# Side-chain changes in a minibinder against a DjlA-domain protein

The target is a co-chaperone DjlA N-terminal domain-containing protein from Alphaproteobacteria, possibly represented here by a single domain.

Target sequence: MLSKLFSFHAPSAKEPAPKPDERTALGALMVRVAKSDRNYKFEEISAIDRLLGRFFGLKPIEAAKLRALCEKIEANAPATEEFAQIIRDHVDFQHRIEAHEALCEVMLADGSATVEELEIIDRSRVALGLSEADCAAARDRVSA

Starting minibinder, 70 residues: GRIFTVEDMKALLRDAAREAVRQGKSPEEFKARVREILKKNAHKLGLTVAMVEPGLMKEAMKYYEEAAAQ

Computed backbone of the complex, before any changes:
């Protein structure tokens, strides 16, 4: 009876957001580019899913699940450079060029590039350790 | 060497906007100046003029309108 007067609060179990890895870091950058103009559209979502599927060999459902996780990670607002550093630490030079190419494809998915998207792409490129010359081929492929 | 960034590009466009207003340039004369700046500098970002112009022209016109309102 007296034990009902004591209220021990068990700590709330919160599921912690997973730490970013190279897959979720790339996906979070893609989401950040797509959301930067506050107009997150189906065309950009579709491009992200296709690119994640292509980059990581995922079926459409797996890519969509990975994108949903990346949306949660991106919302926790890690710096763009933090995501880029994770990619740089785990992804070789050629695949870092392909990651930059993928970010440019997201930027161009609805046919319009904003200054906010350009800023994220540029900060990502610098943090990935890529020069302008390294990105020339990616620029040509995305623009063609 | 020093890395050229989108923030460096924006600084060039701000300076150009203030100069254009001081010189009494029309919006169209200013847009032509912006295109020159982008043509000279877009490659320093690893991007084409076509990729950067829509966003940077909109930003540059914002700077021009702000300068003209003073």
């Amino acid at each position: 009876m007296l034990s009902k007067l004591f209220s021990f609060h068990a700590p709330s179990a919160k599921e912690p957001a997973p730490k970013p890895d190279e897959r979720t870091a790339l996906g979070a950058l893609m989401v950040r580019v797509a959301k930067s103009d506050r107009n997150y559209k189906f065309e950009e979502i579709s491009a992200i899913d296709r690119l994640l599927g292509r980059f990581f060999g995922l079926k459409p459902i797996e890519a969509a699940k990975l994108r949903a996780l990346c949306e949660k990670i991106e919302a926790n607002a890690p710096a763009t450079e933090e995501f880029a550093q994770i990619i740089r630490d785990h992804v070789d030079f050629q695949h870092r060029i392909e990651a930059h190419e993928a970010l440019c494809e997201v930027m161009l998915a609805d046919g319009s590039a904003t200054v906010e998207e350009l800023e994220i792409i540029d900060r990502s490129r610098v943090a990935l350790g890529l020069s302008e010359a390294d990105c020339a081929a990616a620029r040509d492929r995305v623009s063609a | 060497g020093r890395i050229f960034t989108v923030e460096d590009m924006k600084a060039l466009l701000r300076d150009a906007a203030r100069e254009a207003v001081r010189q009494g340039k029309s919006p169209e004369e200013f847009k032509a100046r912006v295109r020159e700046i982008l043509k000279k500098n877009a490659h320093k970002l690893g991007l084409t003029v076509a990729m950067v112009e829509p966003g940077l022209m909109k930003e540059a016109m914002k700077y021009y309108e702000e300068a003209a309102a003073q």

The site on the target is largely helical. It combines nonpolar residues, including Cys104, Met107, Leu108, Val115, Leu118 and Leu130, with polar and charged ones, including His100, Glu119, Asp122, Arg125 and Glu132.

All structures and outcomes here are computed predictions, untested by experiment. Each variant is compared with the baseline, the best design up to that point.

## 1. K10Y

K10Y, in the binder's first helix, is predicted to impair binding. An aromatic ring replaces a positive charge, but the model cannot place either the starting design or this variant reliably on the target, so no particular contact can be blamed.

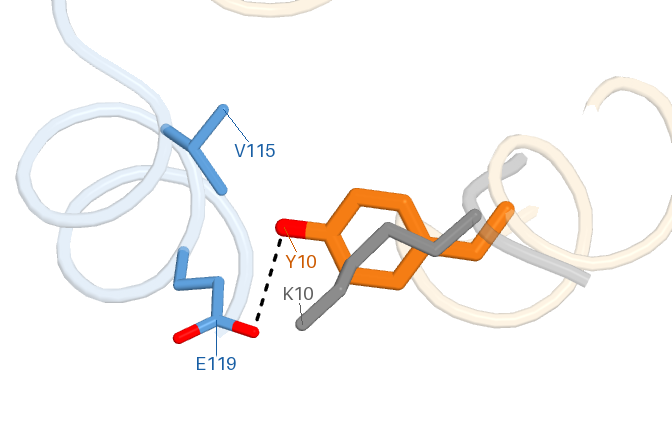
K10Y is shown with target Val115 and Glu119, with the old side chain in gray, the new one in orange and target residues in blue. Each close-up shows one of several predicted models, with close polar atoms joined by dashes; the text counts only contacts that most of the models share.

## 2. L47I

The loop change L47I is inferior by the score. Isoleucine keeps leucine's size and nonpolar character while branching closer to the backbone. Without a dependable binding geometry, the cost remains unexplained.

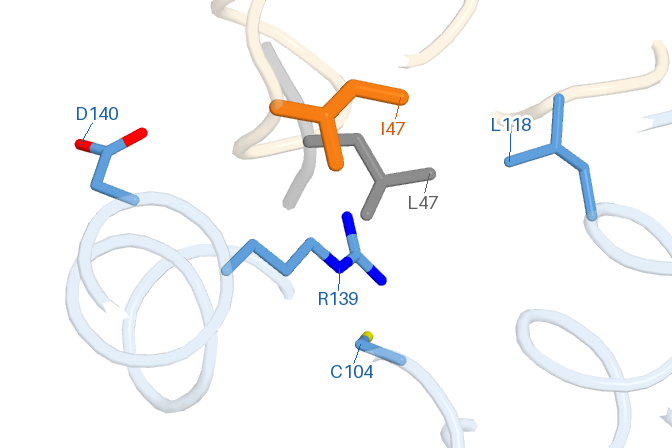
L47I is shown with target Cys104, Leu118, Arg139 and Asp140.

## 3. L56F

With L56F, in the binder's third helix, predicted binding is about the same. The larger, aromatic side chain leaves the docking uncertain, and the baseline keeps leucine.

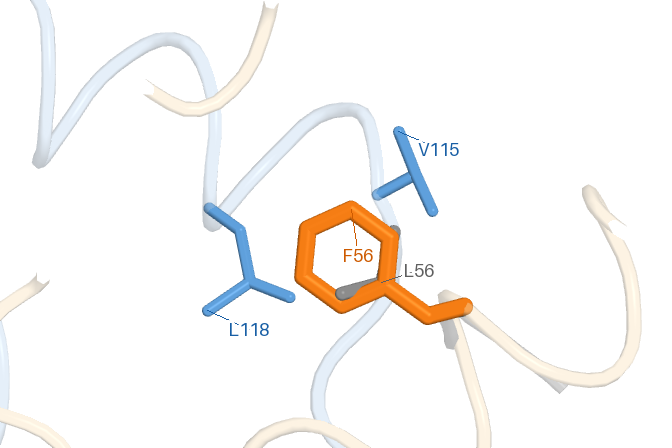
L56F is shown with target Val115 and Leu118.

## 4. K44Y

K44Y, in the binder's second helix, is level with the baseline by the score and is not adopted. Trading a flexible cation for a phenol ring establishes no trustworthy interface.

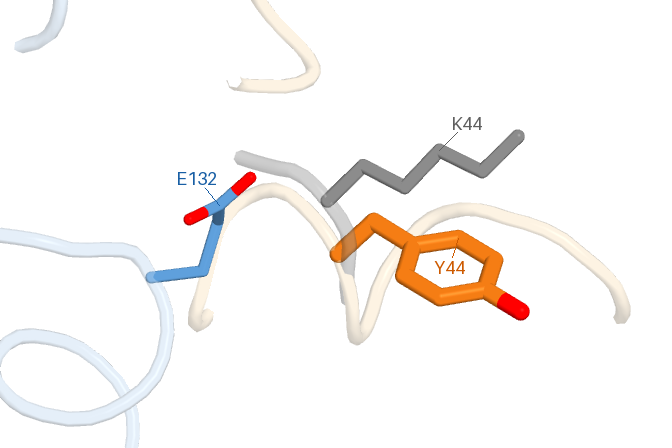
K44Y is shown with target Glu132.

## 5. T48E

T48E makes the design less likely to bind, by the model. A binder loop gains a negative charge, which might be unwelcome near an acidic site, but the placement is too uncertain to confirm this.

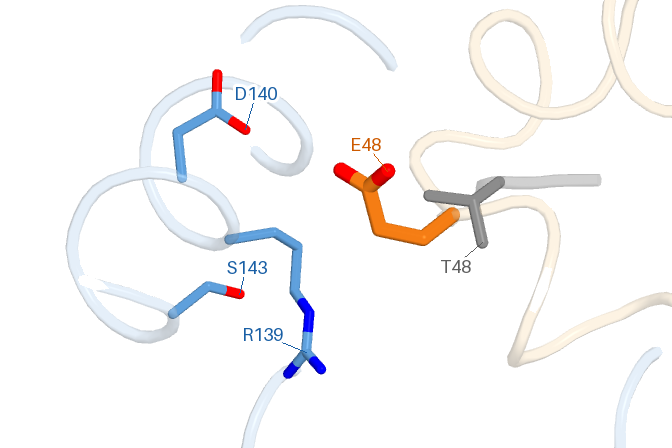
T48E is shown with target Arg139, Asp140 and Ser143.

## 6. P54N

P54N leaves predicted binding essentially unchanged and is set aside. Asparagine frees the backbone of the binder's third helix from proline's ring, yet no definite binding mode emerges.

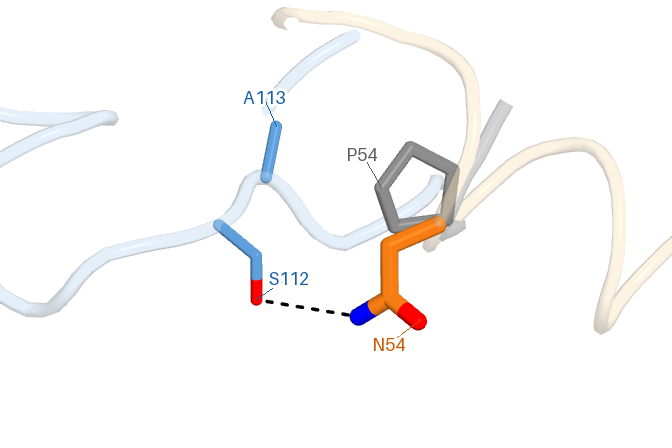
P54N is shown with target Ser112 and Ala113.

## 7. L45N

Predicted binding is weaker with L45N. A polar amide replaces a hydrophobic side chain at the end of the binder's second helix. Neither version offers reliable contacts to account for the difference.

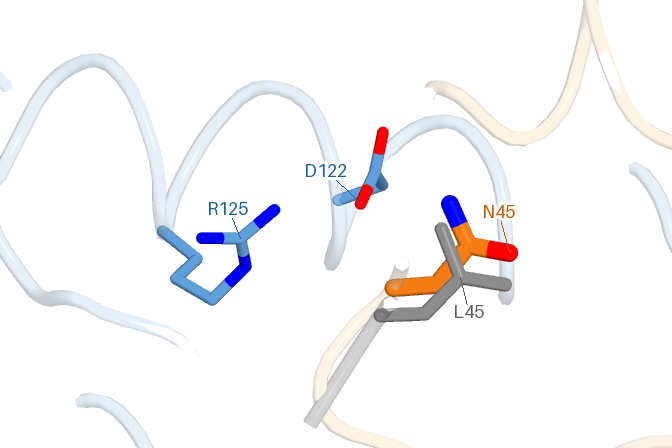
L45N is shown with target Asp122 and Arg125.

## 8. K44L

K44L is about as likely to bind as the baseline, by the model, and is not kept. Like tyrosine at this position, leucine removes the charge without settling the binder on the target.

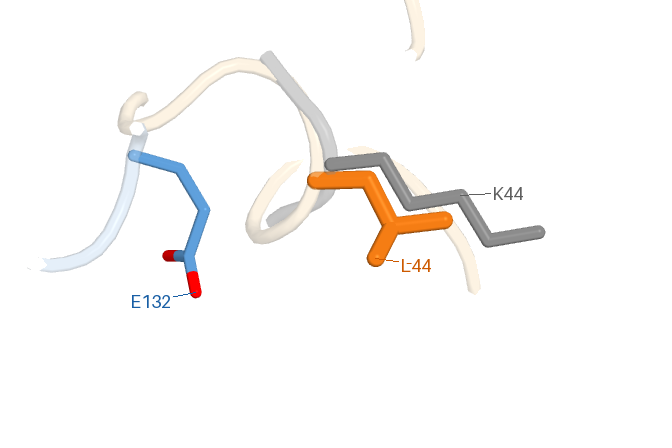
K44L is shown with target Glu132.

## 9. G55Y

G55Y is predicted to destabilize the complex. A bulky ring appears where the binder's third helix has no side chain. Crowding is conceivable, although both structures are too uncertain to demonstrate it.

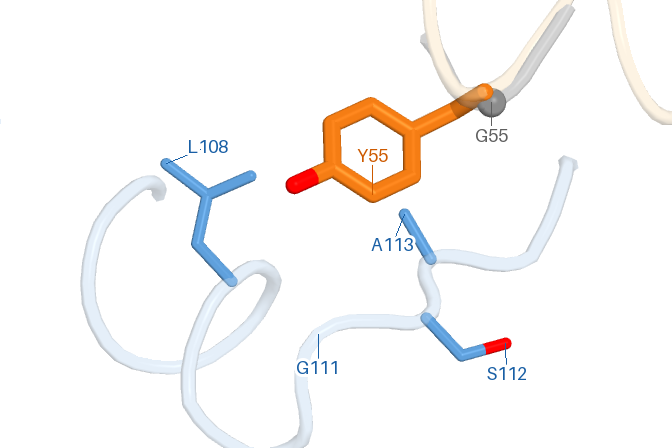
G55Y is shown with target Leu108, Gly111, Ser112 and Ala113, with the old binder superimposed on the new pose.

## 10. L12Q

L12Q makes no appreciable difference by the score. The binder's first helix becomes more polar, its position on the target stays unresolved, and the starting design remains the baseline.

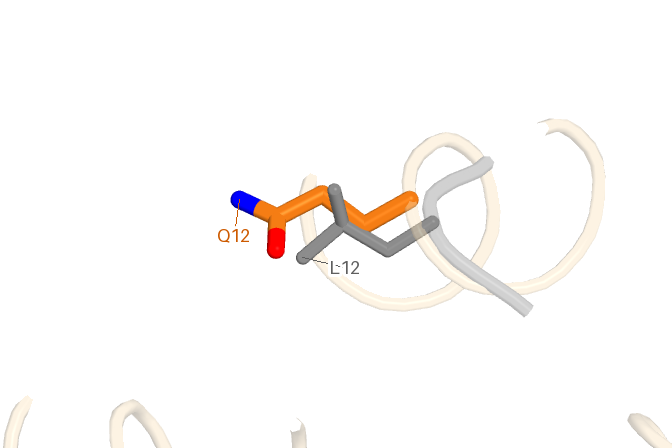
L12Q is shown with no target residue near enough to be drawn.

## 11. V6L

With V6L, predicted binding is far stronger, and this variant becomes the baseline. The binder now adopts a well-defined position. In its first helix, Leu6 rests against target Leu118, Glu119 and Asp122 and forms a backbone hydrogen bond with that aspartate.

Leucine reaches farther than valine and generally suits a helix better. It plausibly fits against the target's leucine and the carbon portions of the two acidic side chains in a way that the shorter valine cannot.

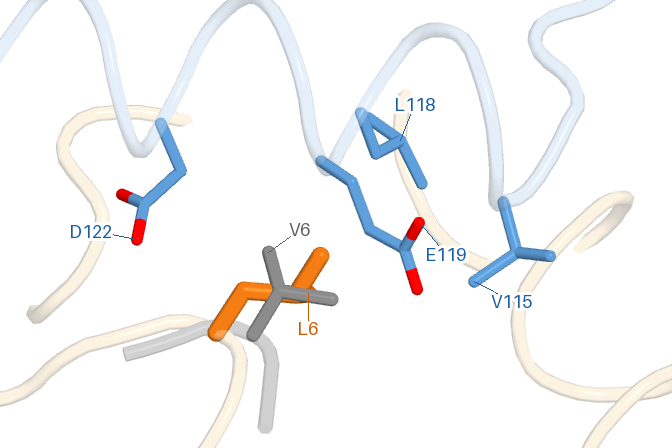
V6L is shown with target Val115, Leu118, Glu119 and Asp122.

## 12. E7S

E7S is predicted to impair binding severely and is discarded. Binder Glu7, in the first helix, lies near the similarly charged target Glu119, whereas serine makes no persistent target contact.

Removing an apparent repulsion would be expected to help, so the contacts do not explain this result. One possibility is that glutamate supports the beginning of the helix, where negative charge is often favorable.

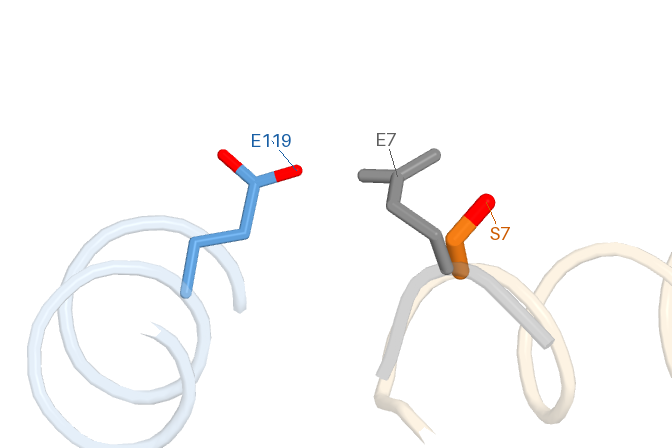
E7S is shown with target Glu119.

## 13. L56F

L56F, now made alongside binder Leu6, is far inferior by the score and is rejected. Binder Leu56 only grazes target Val115 and Leu118. Phenylalanine presses against both, and the binder shifts.

In the new arrangement, binder Ile3 meets target Glu132, and binder Leu45 gains a backbone hydrogen bond with target Arg139. However, binder Phe4 loses its backbone hydrogen bond with target Arg125, and binder Leu6 loses both its packing and its backbone hydrogen bond with target Asp122. The ring appears to gain local contact at the expense of the anchor around Leu6. That could explain why the same change is neutral in the starting design, which has no settled interface to disturb.

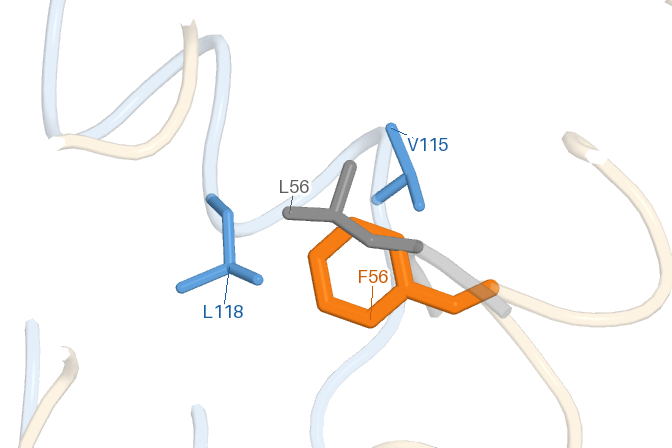
L56F is shown with target Val115 and Leu118.

## 14. G46L

G46L is predicted to stabilize the complex and joins V6L in the baseline. Gly46, in a binder loop, makes only glancing contact with target Glu132 and Arg139. Leucine nestles against target His100, Arg125 and Leu130 and adds a backbone hydrogen bond with the histidine.

Its neighbors also adjust. Binder His43 now lies against target Glu132 and hydrogen-bonds to it, and binder Leu45 forms a backbone hydrogen bond with target Arg125, while binder Thr48 loses its packing against target Arg139. Leucine probably covers surface that glycine leaves bare, seating the loop so that these polar interactions can form.

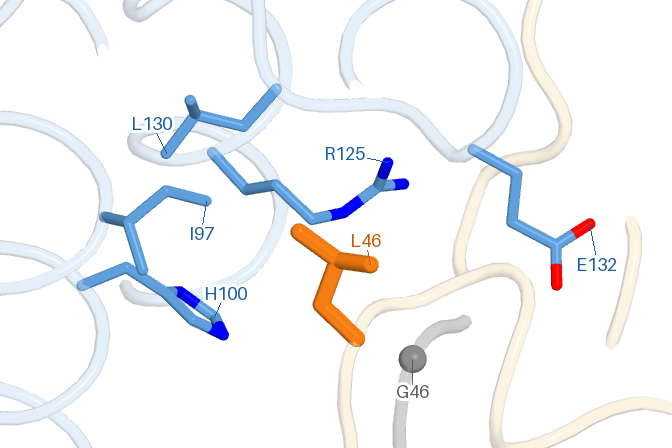
G46L is shown with target Ile97, His100, Arg125, Leu130 and Glu132.

## 15. L6E

L6E makes the design far less likely to bind, by the model, so leucine stays. In place of the fit of binder Leu6 against target Leu118, Glu119 and Asp122, there is no longer any reliable docking. Glutamate presumably gives up hydrophobic contact while bringing negative charge toward two target carboxylates.

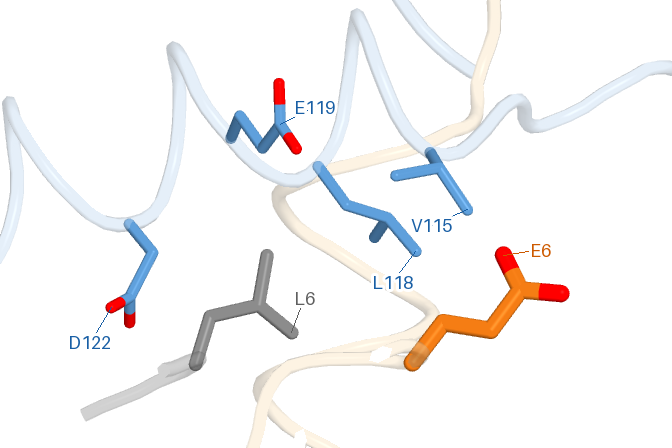
L6E is shown with target Val115, Leu118, Glu119 and Asp122, with the variant superimposed on the earlier design's pose.

## 16. I3E

I3E has little effect on predicted binding and is not carried forward. Ile3, in the binder's N-terminal loop, contacts target Ser131. Glutamate keeps that contact and also reaches target Val126, while binder His43 loses its packing against target Glu132. The gain and loss may offset each other.

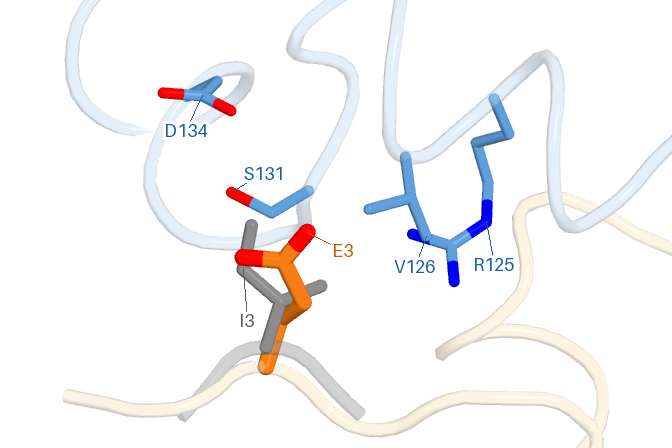
I3E is shown with target Arg125, Val126, Ser131 and Asp134.

## The resulting design and the target's preferences

The best design overall is V6L/G46L, with a confidently modelled interface and far stronger predicted binding than the start.

Final sequence: GRIFTLEDMKALLRDAAREAVRQGKSPEEFKARVREILKKNAHKLLLTVAMVEPGLMKEAMKYYEEAAAQ

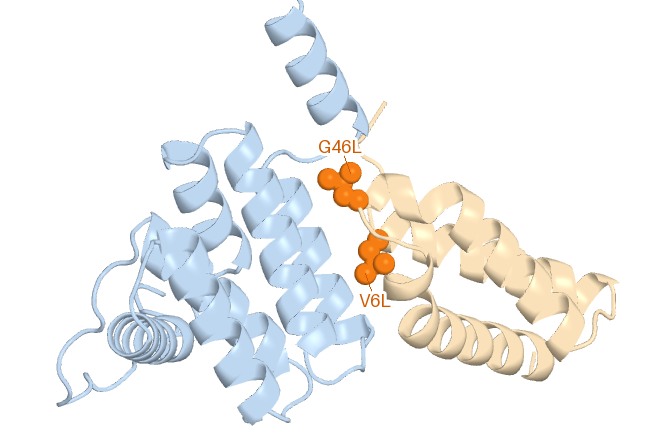
The whole final complex is shown with the target in pale blue, the binder in pale orange and the side chains that differ from the start as orange spheres.

The predictions favor two nonpolar anchors on the binder, each accompanied by a backbone hydrogen bond. Leucine at position 6 fits against target Leu118, Glu119 and Asp122, and leucine at position 46 engages target His100, Arg125 and Leu130.

Around these anchors, binder Lys10 forms a salt bridge with target Glu119, binder His43 hydrogen-bonds to target Glu132, and binder Phe4 and Leu45 make backbone hydrogen bonds with target Arg125. Binder Met51 covers target Cys104, Met107 and Leu108, and binder Glu59 leans on target Val115. These contacts suggest keeping a cation at position 10, a hydrogen-bond donor at 43 and a hydrophobic side chain at 51, although no variant tests them within this interface. Binder position 3 accepts either isoleucine or glutamate.

The predictions disfavor valine or glutamate at binder position 6, glycine at 46 and, once Leu6 is present, a bulky phenylalanine at 56. They also favor keeping binder Glu7 over serine, despite the negative charge facing it on the target.